# Reading the interface of a minibinder with D-aminoacyl-tRNA deacylase

The starting design is a 94-residue minibinder that lays its fifth strand along a strand of its target, D-aminoacyl-tRNA deacylase from Acinetobacter baumannii. Backbone hydrogen bonds join the two strands, while side chains elsewhere on the binder add nonpolar contacts and salt bridges. All structures and binding effects here are computed, not measured.

Target sequence: MRALIQRVLEAKVVVDGETTGEIQHGLLVFLGIGREDTLATGQKLIDKILKYRIFDDEQGKMGWNVSQANGGILLVSQFTLMAQTQKGLRPDFGPAMPPSDAKALYEQLVEYTRSQFENVQTGVFAADMKVHLINDGPVTFNLEVEA

Starting binder sequence: GNGYRKVITYFFMVDGKKGTYIVVLFQDRNDKGQIVIDIKVFDSEGELIYEDRRIYEKPFTEEQFKDLALEVVALFAEDVPIPRMLMIEQIYPQ

Modelled complex:
């Protein structure tokens, strides 16, 4: 399972002119669910994201995770569409999980994330989403856990 | 730099070819203060299939970005493309 995580000053998801999720300072997470991914794979990836030290501490070093920075998390389901275009990397179009199975797994991962973190916002799975963000930095990482 | 860089990504489903096209639009300013839009199109296998650069006097509106993305994807689609997915707007403050 892959995630593209971006440190943001703000981010939101808009569907049909309505904001479905919005954060200020925090992490925007694009979650890519592969065919062989399981709930255990996703939970390990979420745990890794929550602990990842990419926020500036009091000394201006990237020593804080999102909890220590008192940030929000905005989760967006976008497996094959995480176009790593800002780095010139090719999109990875490995075998996608069937949409109904991917939806179920994504919803379980949202529930898991909310059990571990308080400020969790989401998009709408497979909706026509407009994602707006302002980069903080920029700071972007591609995180992965193998199935 | 000279203000905000903006990156807009569109994902298109094209009927009749069972493919996804990814259009990435990079808006920036050049040293003359003109708006530069770099265009990249990727196919469903992630291959870069089209690249162009266009110069404008004013920043694009959201509708102008959508119209440009539709124009460019039409070079590869036999049918009228239906925008079906994620638009990602990224702002890079200076």
């Amino acid at each position: 399972m892959r995630a593209l995580i971006q440190r943001v000053l703000e981010a939101k998801v808009v569907v049909d002119g309505e904001t479905t999720g919005e954060i200020q300072h925090g992490l925007l997470v694009f979650l890519g669910i592969g065919r062989e991914d399981t709930l255990a794979t996703g939970q390990k990836l979420i745990d890794k994201i929550l602990k990842y030290r990419i926020f500036d501490d009091e000394q201006g070093k990237m020593g804080w995770n999102v909890s220590q920075a008192n940030g929000g998390i905005l989760l967006v389901s976008q497996f094959t569409l995480m176009a790593q275009t800002q780095k010139g990397l090719r999109p990875d179009f490995g075998p996608a999980m069937p949409p109904s199975d991917a939806k179920a797994l994504y919803e379980q991962l949202v529930e898991y994330t909310r059990s571990q973190f308080e400020n969790v916002q989401t998009g709408v799975f497979a909706a026509d989403m407009k994602v707006h963000l302002i980069n903080d930095g920029p700071v972007t990482f591609n995180l992965e856990v193998e199935a | 730099g000279n203000g905000y860089r903006k990156v807009i990504t569109y994902f298109f489903m094209v009927d009749g070819k069972k493919g996804t096209y990814i259009v990435v639009l990079f808006q920036d300013r050049n040293d003359k203060g003109q708006i530069v839009i770099d265009i990249k199109v990727f196919d469903s296998e992630g291959e870069l299939i089209y690249e162009d650069r266009r110069i404008y006097e004013k920043p694009f509106t959201e509708e102008q970005f959508k119209d440009l993305a539709l124009e460019v994807v039409a070079l590869f689609a036999e049918d009228v493309p239906i925008p079906r997915m994620l638009m990602i707007e990224q702002i890079y403050p200076q």

Each mutant is made from the incumbent, the best design so far, and compared with it. Substitutions are always in the binder.

## The pairing strand and the sheet face

Binder M85, on strand 5, makes a backbone hydrogen bond to target D128. Is the M85R mutant worth pursuing for binding?

Prediction: No, it binds far worse. The mutant has no reliable placement on the target, so its contacts cannot be read. Arginine near an aspartate might look attractive, but the original bond uses the backbone, and that contact does not explain the loss.

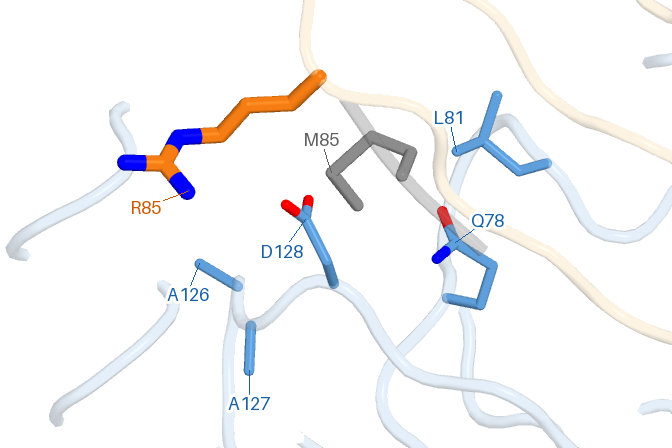
M85R near target Q78, L81 and D128, overlaid on the incumbent's pose, with the old side chain gray, the new one orange and target residues blue. The close-ups each come from a single predicted structure, whose polar contacts are dashed; only those that persist from model to model count as bonds in the text.

Binder F11, on strand 1, rests against target L81. Which tag fits the F11D mutant: better, worse or tie?

Prediction: Worse, by a large margin. No dependable binding arrangement emerges. Aspartate replaces a broad nonpolar ring with a short, charged group, which is probably costly to strip of water beside a leucine.

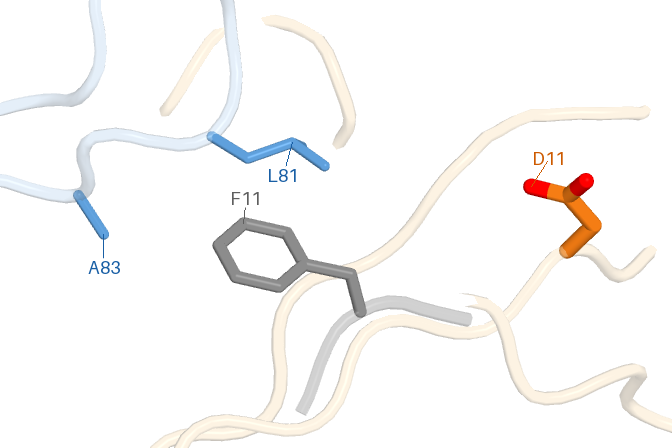
F11D beside target L81 and A83, overlaid on the incumbent's pose.

Binder I22, on strand 2, touches target P91 and F93. Does I22Q make this a weaker binder?

Prediction: Yes, far weaker. Its position on the target becomes uncertain. Proline and phenylalanine side chains offer a nonpolar surface, which likely suits isoleucine better than an amide that needs hydrogen-bond partners.

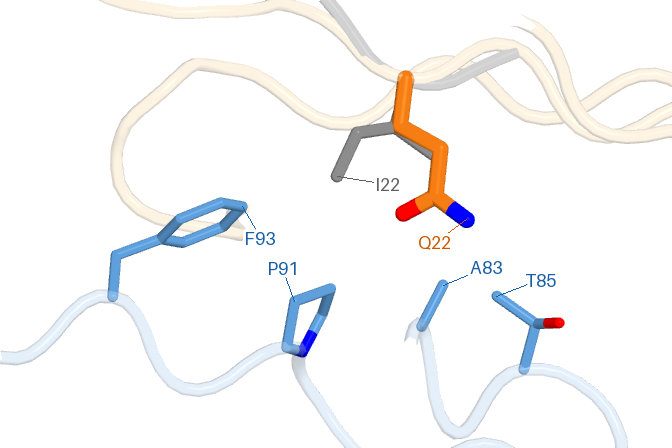
I22Q with target A83, T85, P91 and F93, overlaid on the incumbent's pose.

F11T/M87Y changes both the ring that meets target L81 and a strand 5 residue. Binder M87 pairs its backbone with target M129 and V131 and leans against K130. Would this mutant bind less well than the incumbent?

Prediction: Yes, much less well. The complex is too uncertain to interpret. Threonine may cover too little surface at position 11, or tyrosine may fit poorly at 87, but their effects cannot be separated.

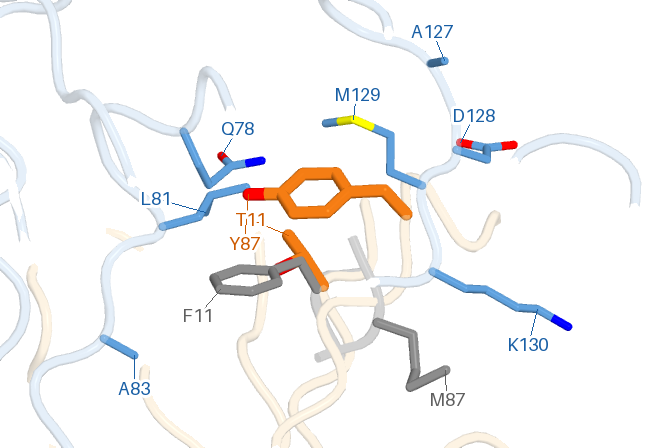
F11T/M87Y near target L81, M129 and K130, overlaid on the incumbent's pose.

F11P puts proline in place of the strand 1 phenylalanine that contacts target L81. How should this mutant rank against the incumbent in binding?

Prediction: Far below it. It finds no convincing seat on the target. Proline lacks a backbone NH and may distort the strand. The simplest inference across aspartate, threonine and proline, however, is that the large nonpolar ring is missed.

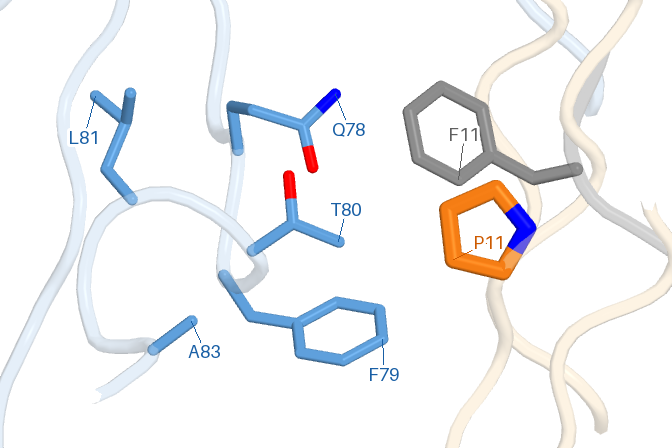
F11P with target Q78, F79, T80, L81 and A83.

Binder E89 pairs its backbone with target V131 and L133, and it both touches and hydrogen-bonds to target H132. Is E89V worth pursuing for binding?

Prediction: No, it binds much worse. No trustworthy contacts can be assigned. Valine generally suits a strand, but its side chain cannot hydrogen-bond, so losing glutamate's interaction with H132 is a plausible cause. The starting design remains the incumbent.

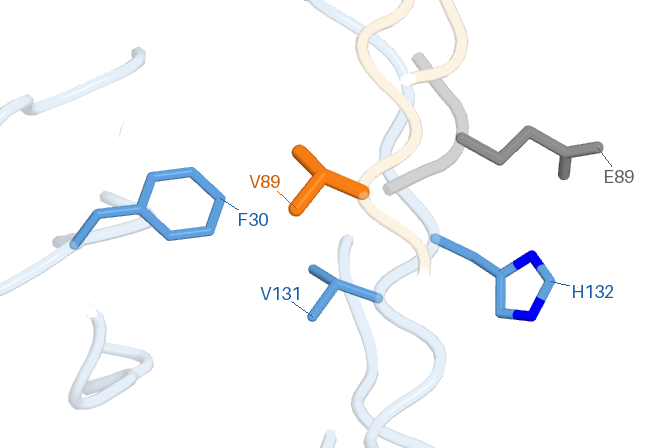
E89V near target F30, V131 and H132, overlaid on the incumbent's pose.

Binder I88, also on strand 5, sits against target F30. Should I88F be tagged better, worse or tie?

Prediction: Better, by a large margin. F88 keeps the contact with target F30 and also reaches M82, L89 and V131. Elsewhere, binder M13 now meets target F79, and binder M85 settles against target D128 and K130. The larger ring probably fills a nonpolar space more fully in this design, though the added contacts elsewhere may contribute. I88F is carried forward in the new incumbent.

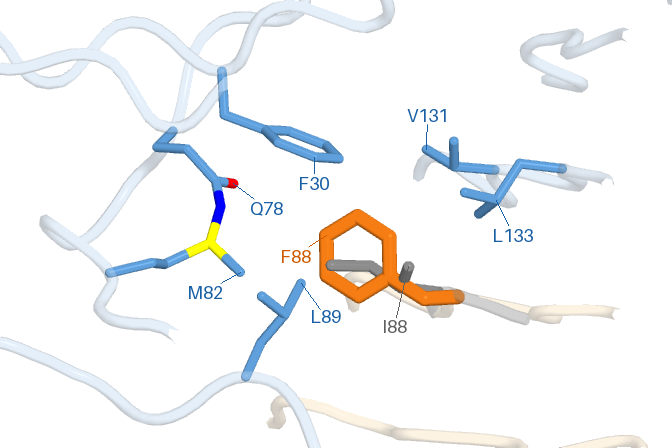
I88F among target F30, M82, L89 and V131.

## Strand hydrogen bonds and the interface rim

E89F/I91P alters two residues in the paired strand. Binder E89 bonds to target V131, H132 and L133, while binder I91 pairs with the backbone of target L133 and N135 and touches I134. Do these substitutions weaken binding?

Prediction: Yes, greatly. The mutant cannot be placed with confidence. Proline removes a backbone NH of the kind strand pairing requires, and phenylalanine cannot reproduce glutamate's hydrogen bond to H132. Either change could be responsible.

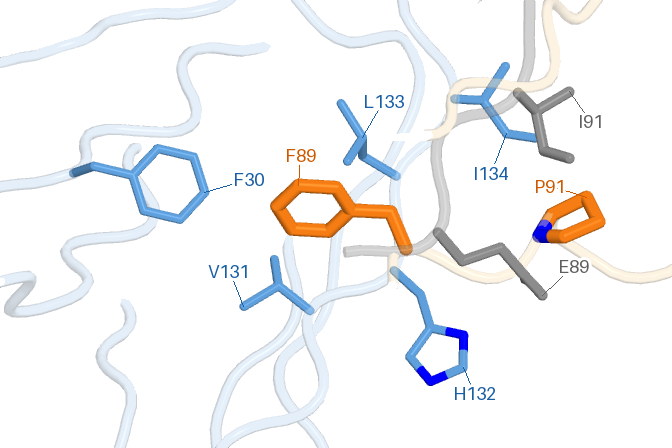
E89F/I91P alongside target V131, H132, L133 and I134.

Binder E45 lies in a loop and makes no lasting contact with the target. Would the E45N mutant bind less well than the incumbent?

Prediction: Yes, far less well. N45 has no steady partner either, but the binder shifts, and its I22 loses contact with target P91. Removing a negative charge might alter the loop or its longer-range attraction to the target. Direct contacts at position 45 do not explain the result.

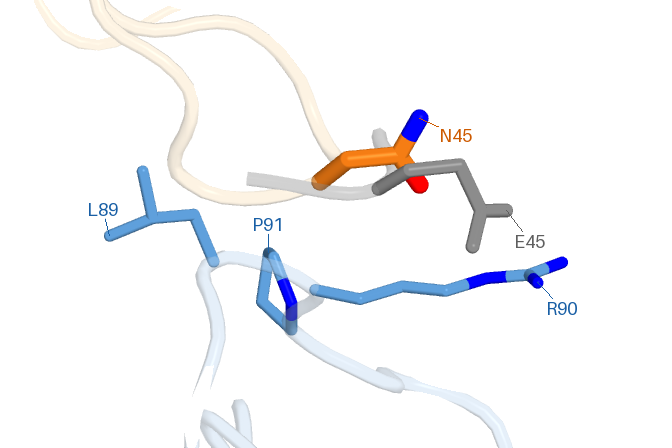
E45N with target L89, R90 and P91, with the incumbent binder overlaid on the mutant's pose.

E89T puts a short polar side chain in place of the glutamate that bonds to target H132 and pairs with V131 and L133. Where should it rank against the incumbent in binding?

Prediction: Far below. Its bound arrangement is unresolved. Threonine can hydrogen-bond and favors strands, yet it fares poorly, as valine does. Together they suggest that this position needs glutamate's reach, its charge or both.

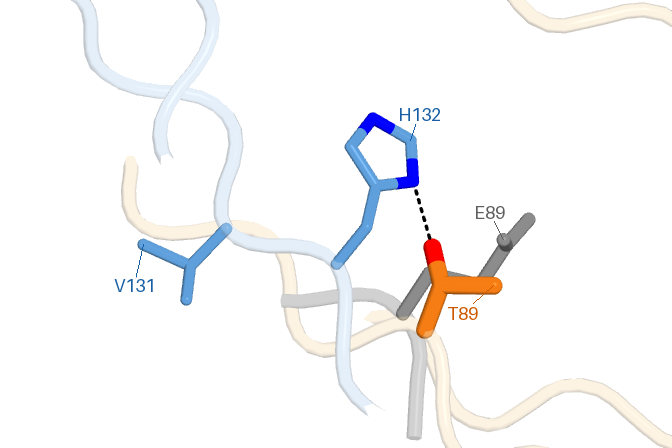
E89T beside target V131 and H132.

In the incumbent, binder F11 contacts target M82, L89, R90 and P91, while binder R53, on strand 4, lies near the like charge of target K87. Is F11Y/R53F worth pursuing for binding?

Prediction: No, it binds far worse. No credible complex emerges, even though the mutant keeps a ring at 11 and removes a possible repulsion. Tyrosine's hydroxyl may be hard to accommodate, or R53 may support the binder's own structure. Neither substitution is tested alone.

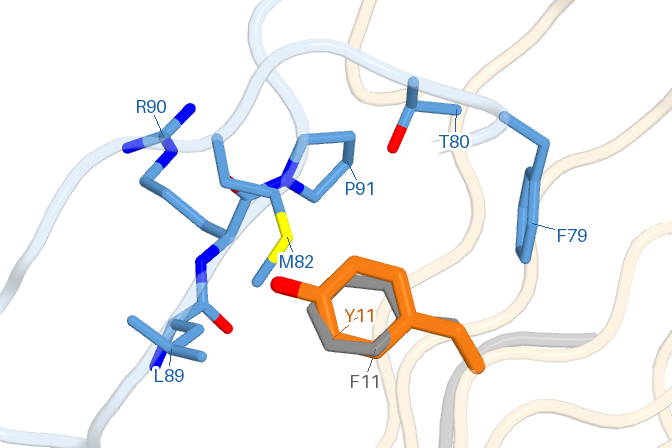
F11Y near target M82, L89, R90 and P91, overlaid on the incumbent's pose.

Binder T9, on strand 1, has no persistent target contact, and binder R84, on strand 5, only grazes target D128. Is T9I/R84K better, worse or a tie?

Prediction: Worse, and greatly so. Where this mutant sits is unclear. Lysine retains the charge at 84, and the sparse original contacts give no explanation for the loss or any basis for blaming one substitution.

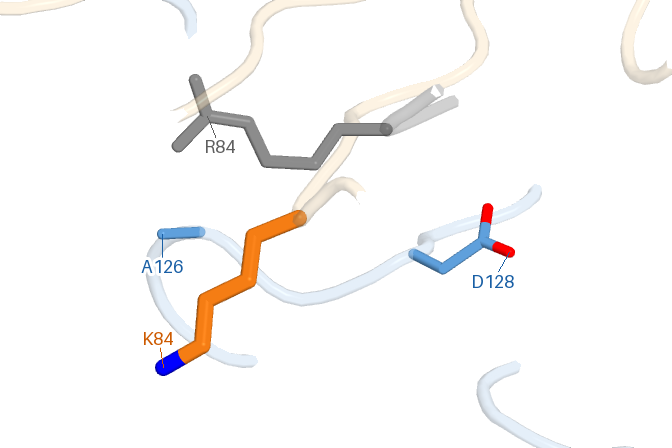
R84K near target A126 and D128.

Binder Y92, toward the end of strand 5, lies against target N135 and P138. Does Y92T make the binder weaker?

Prediction: Yes, much weaker. It lacks a well-defined position on the target. Aromatic rings often stack favorably against proline, and threonine is probably too small to cover the same surface.

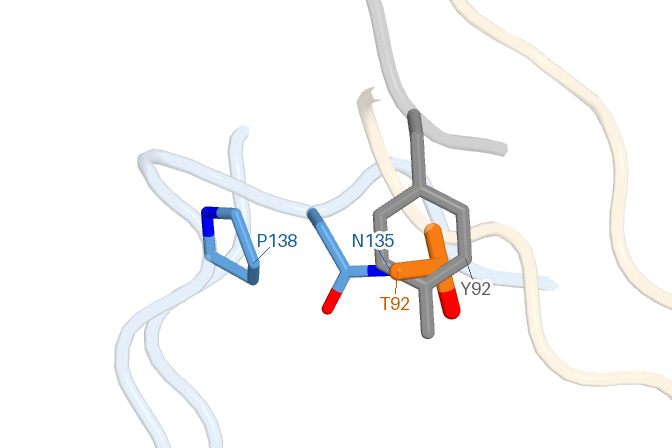
Y92T with target N135 and P138, overlaid on the incumbent's pose.

## Aromatic positions across the sheet

Binder F26, on strand 2, touches target K87, and binder F88 contacts target F30, M82, L89 and V131. F26H/F88I puts a smaller, more polar ring at 26 and restores isoleucine at 88. Would it bind less well than the incumbent?

Prediction: No, it would bind better. H26 has no steady target contact, I88 touches only target F30, and binder Q90 gains a hydrogen bond to target N135. The local contacts do not explain the gain, since both substituted positions lose some.

Because I88F alone is favorable, and this mutant differs from the start only by F26H, histidine is the likely source of the benefit, perhaps by letting the binder settle differently. The mutant becomes the incumbent, carrying H26 and I88 forward.

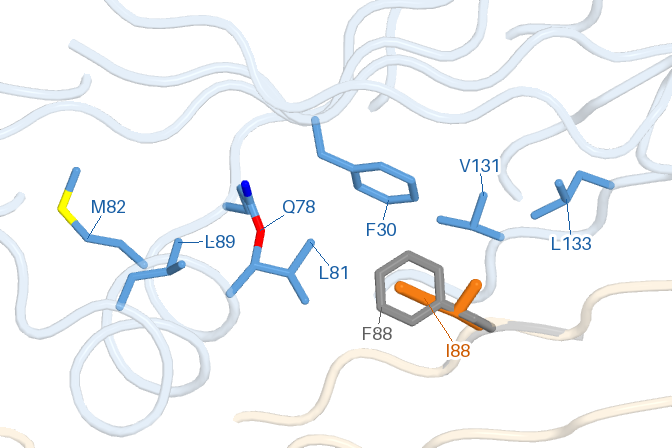
F88I among target F30, M82, L89 and V131.

Binder F11 now rests against target T80 and Q84. How should F11D rank against this incumbent in binding?

Prediction: Far below it. Again, no reliable placement results. Although these neighbors are polar, they also present carbon surfaces, which a broad ring probably covers better than a small charged group does.

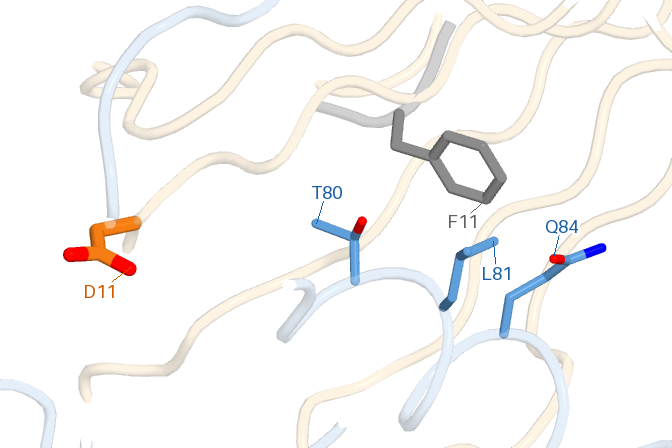
F11D with target T80, L81 and Q84, overlaid on the incumbent's pose.

F11D/K58E replaces the same ring beside target T80 and Q84 and reverses the charge of binder K58, a loop residue with no regular target partner. Is this mutant worth pursuing for binding?

Prediction: No, it binds far worse. Its contacts cannot be established. F11D alone produces a large predicted loss and could account for this one. K58E does not rescue it, and its own effect is unknown.

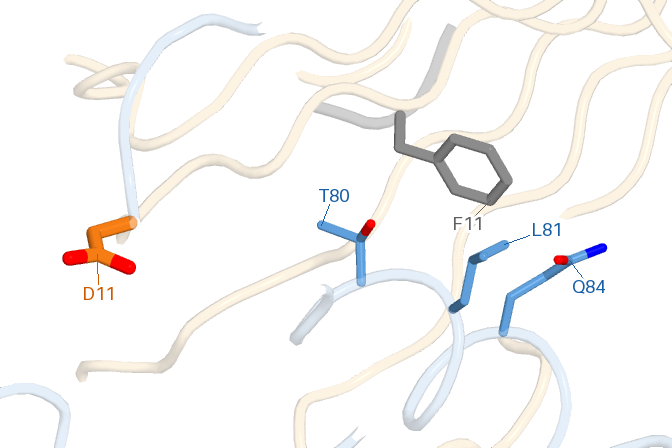
The F11D substitution of F11D/K58E near target T80, L81 and Q84, overlaid on the incumbent's pose.

## The whole interface

The best design overall comes from the F26H/F88I mutant. Since F88I undoes I88F, its only net substitution is F26H. It is predicted to bind far better than the starting design, with a confidently modelled interface.

Final binder sequence: GNGYRKVITYFFMVDGKKGTYIVVLHQDRNDKGQIVIDIKVFDSEGELIYEDRRIYEKPFTEEQFKDLALEVVALFAEDVPIPRMLMIEQIYPQ

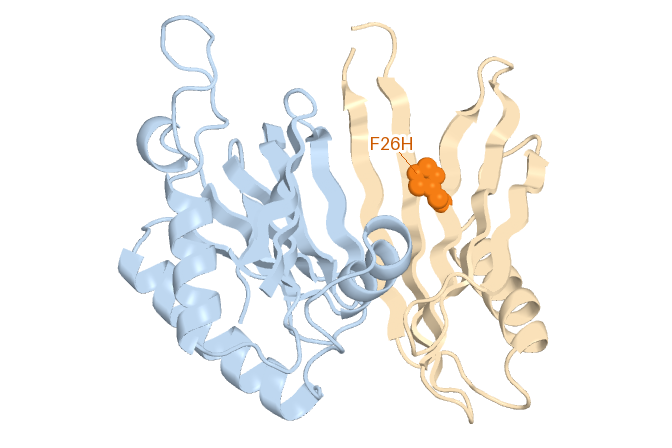
The final complex, with the target pale blue, the binder pale orange and the F26H side chain shown as orange spheres.

The predictions favor a binder whose strand pairs through M87, E89 and I91 with the backbone of target M129, V131, L133 and N135. Along this strand, nonpolar side chains supply packing: binder L86 meets target M129, I88 meets F30, and I91 and P93 meet I134. Glutamate is favored at binder position 89 for target H132, and an aromatic ring at 92 for target N135 and P138. Methionine is preferred to arginine at 85, and binder Q90 hydrogen-bonds to target Q6 and N135.

Across the sheet, the favored surface is nonpolar, with binder F11 against target T80 and Q84, M13 against F79, and I22 against F79 and T80. Salt bridges join binder E47 to target R90 and binder E62 to target K130, though neither is tested by substitution. Histidine is favored over phenylalanine at binder position 26 despite making no steady contact. Position 88 accepts either isoleucine or phenylalanine; the ring is preferred alongside F26 and is untested alongside H26.

The predictions argue against small or charged replacements for binder F11, glutamine at 22, short branched residues at 89 or 92 and, more tentatively, proline within the interface strands. They also caution against treating a residue such as binder E45 as free to change merely because it makes no lasting contact with the target.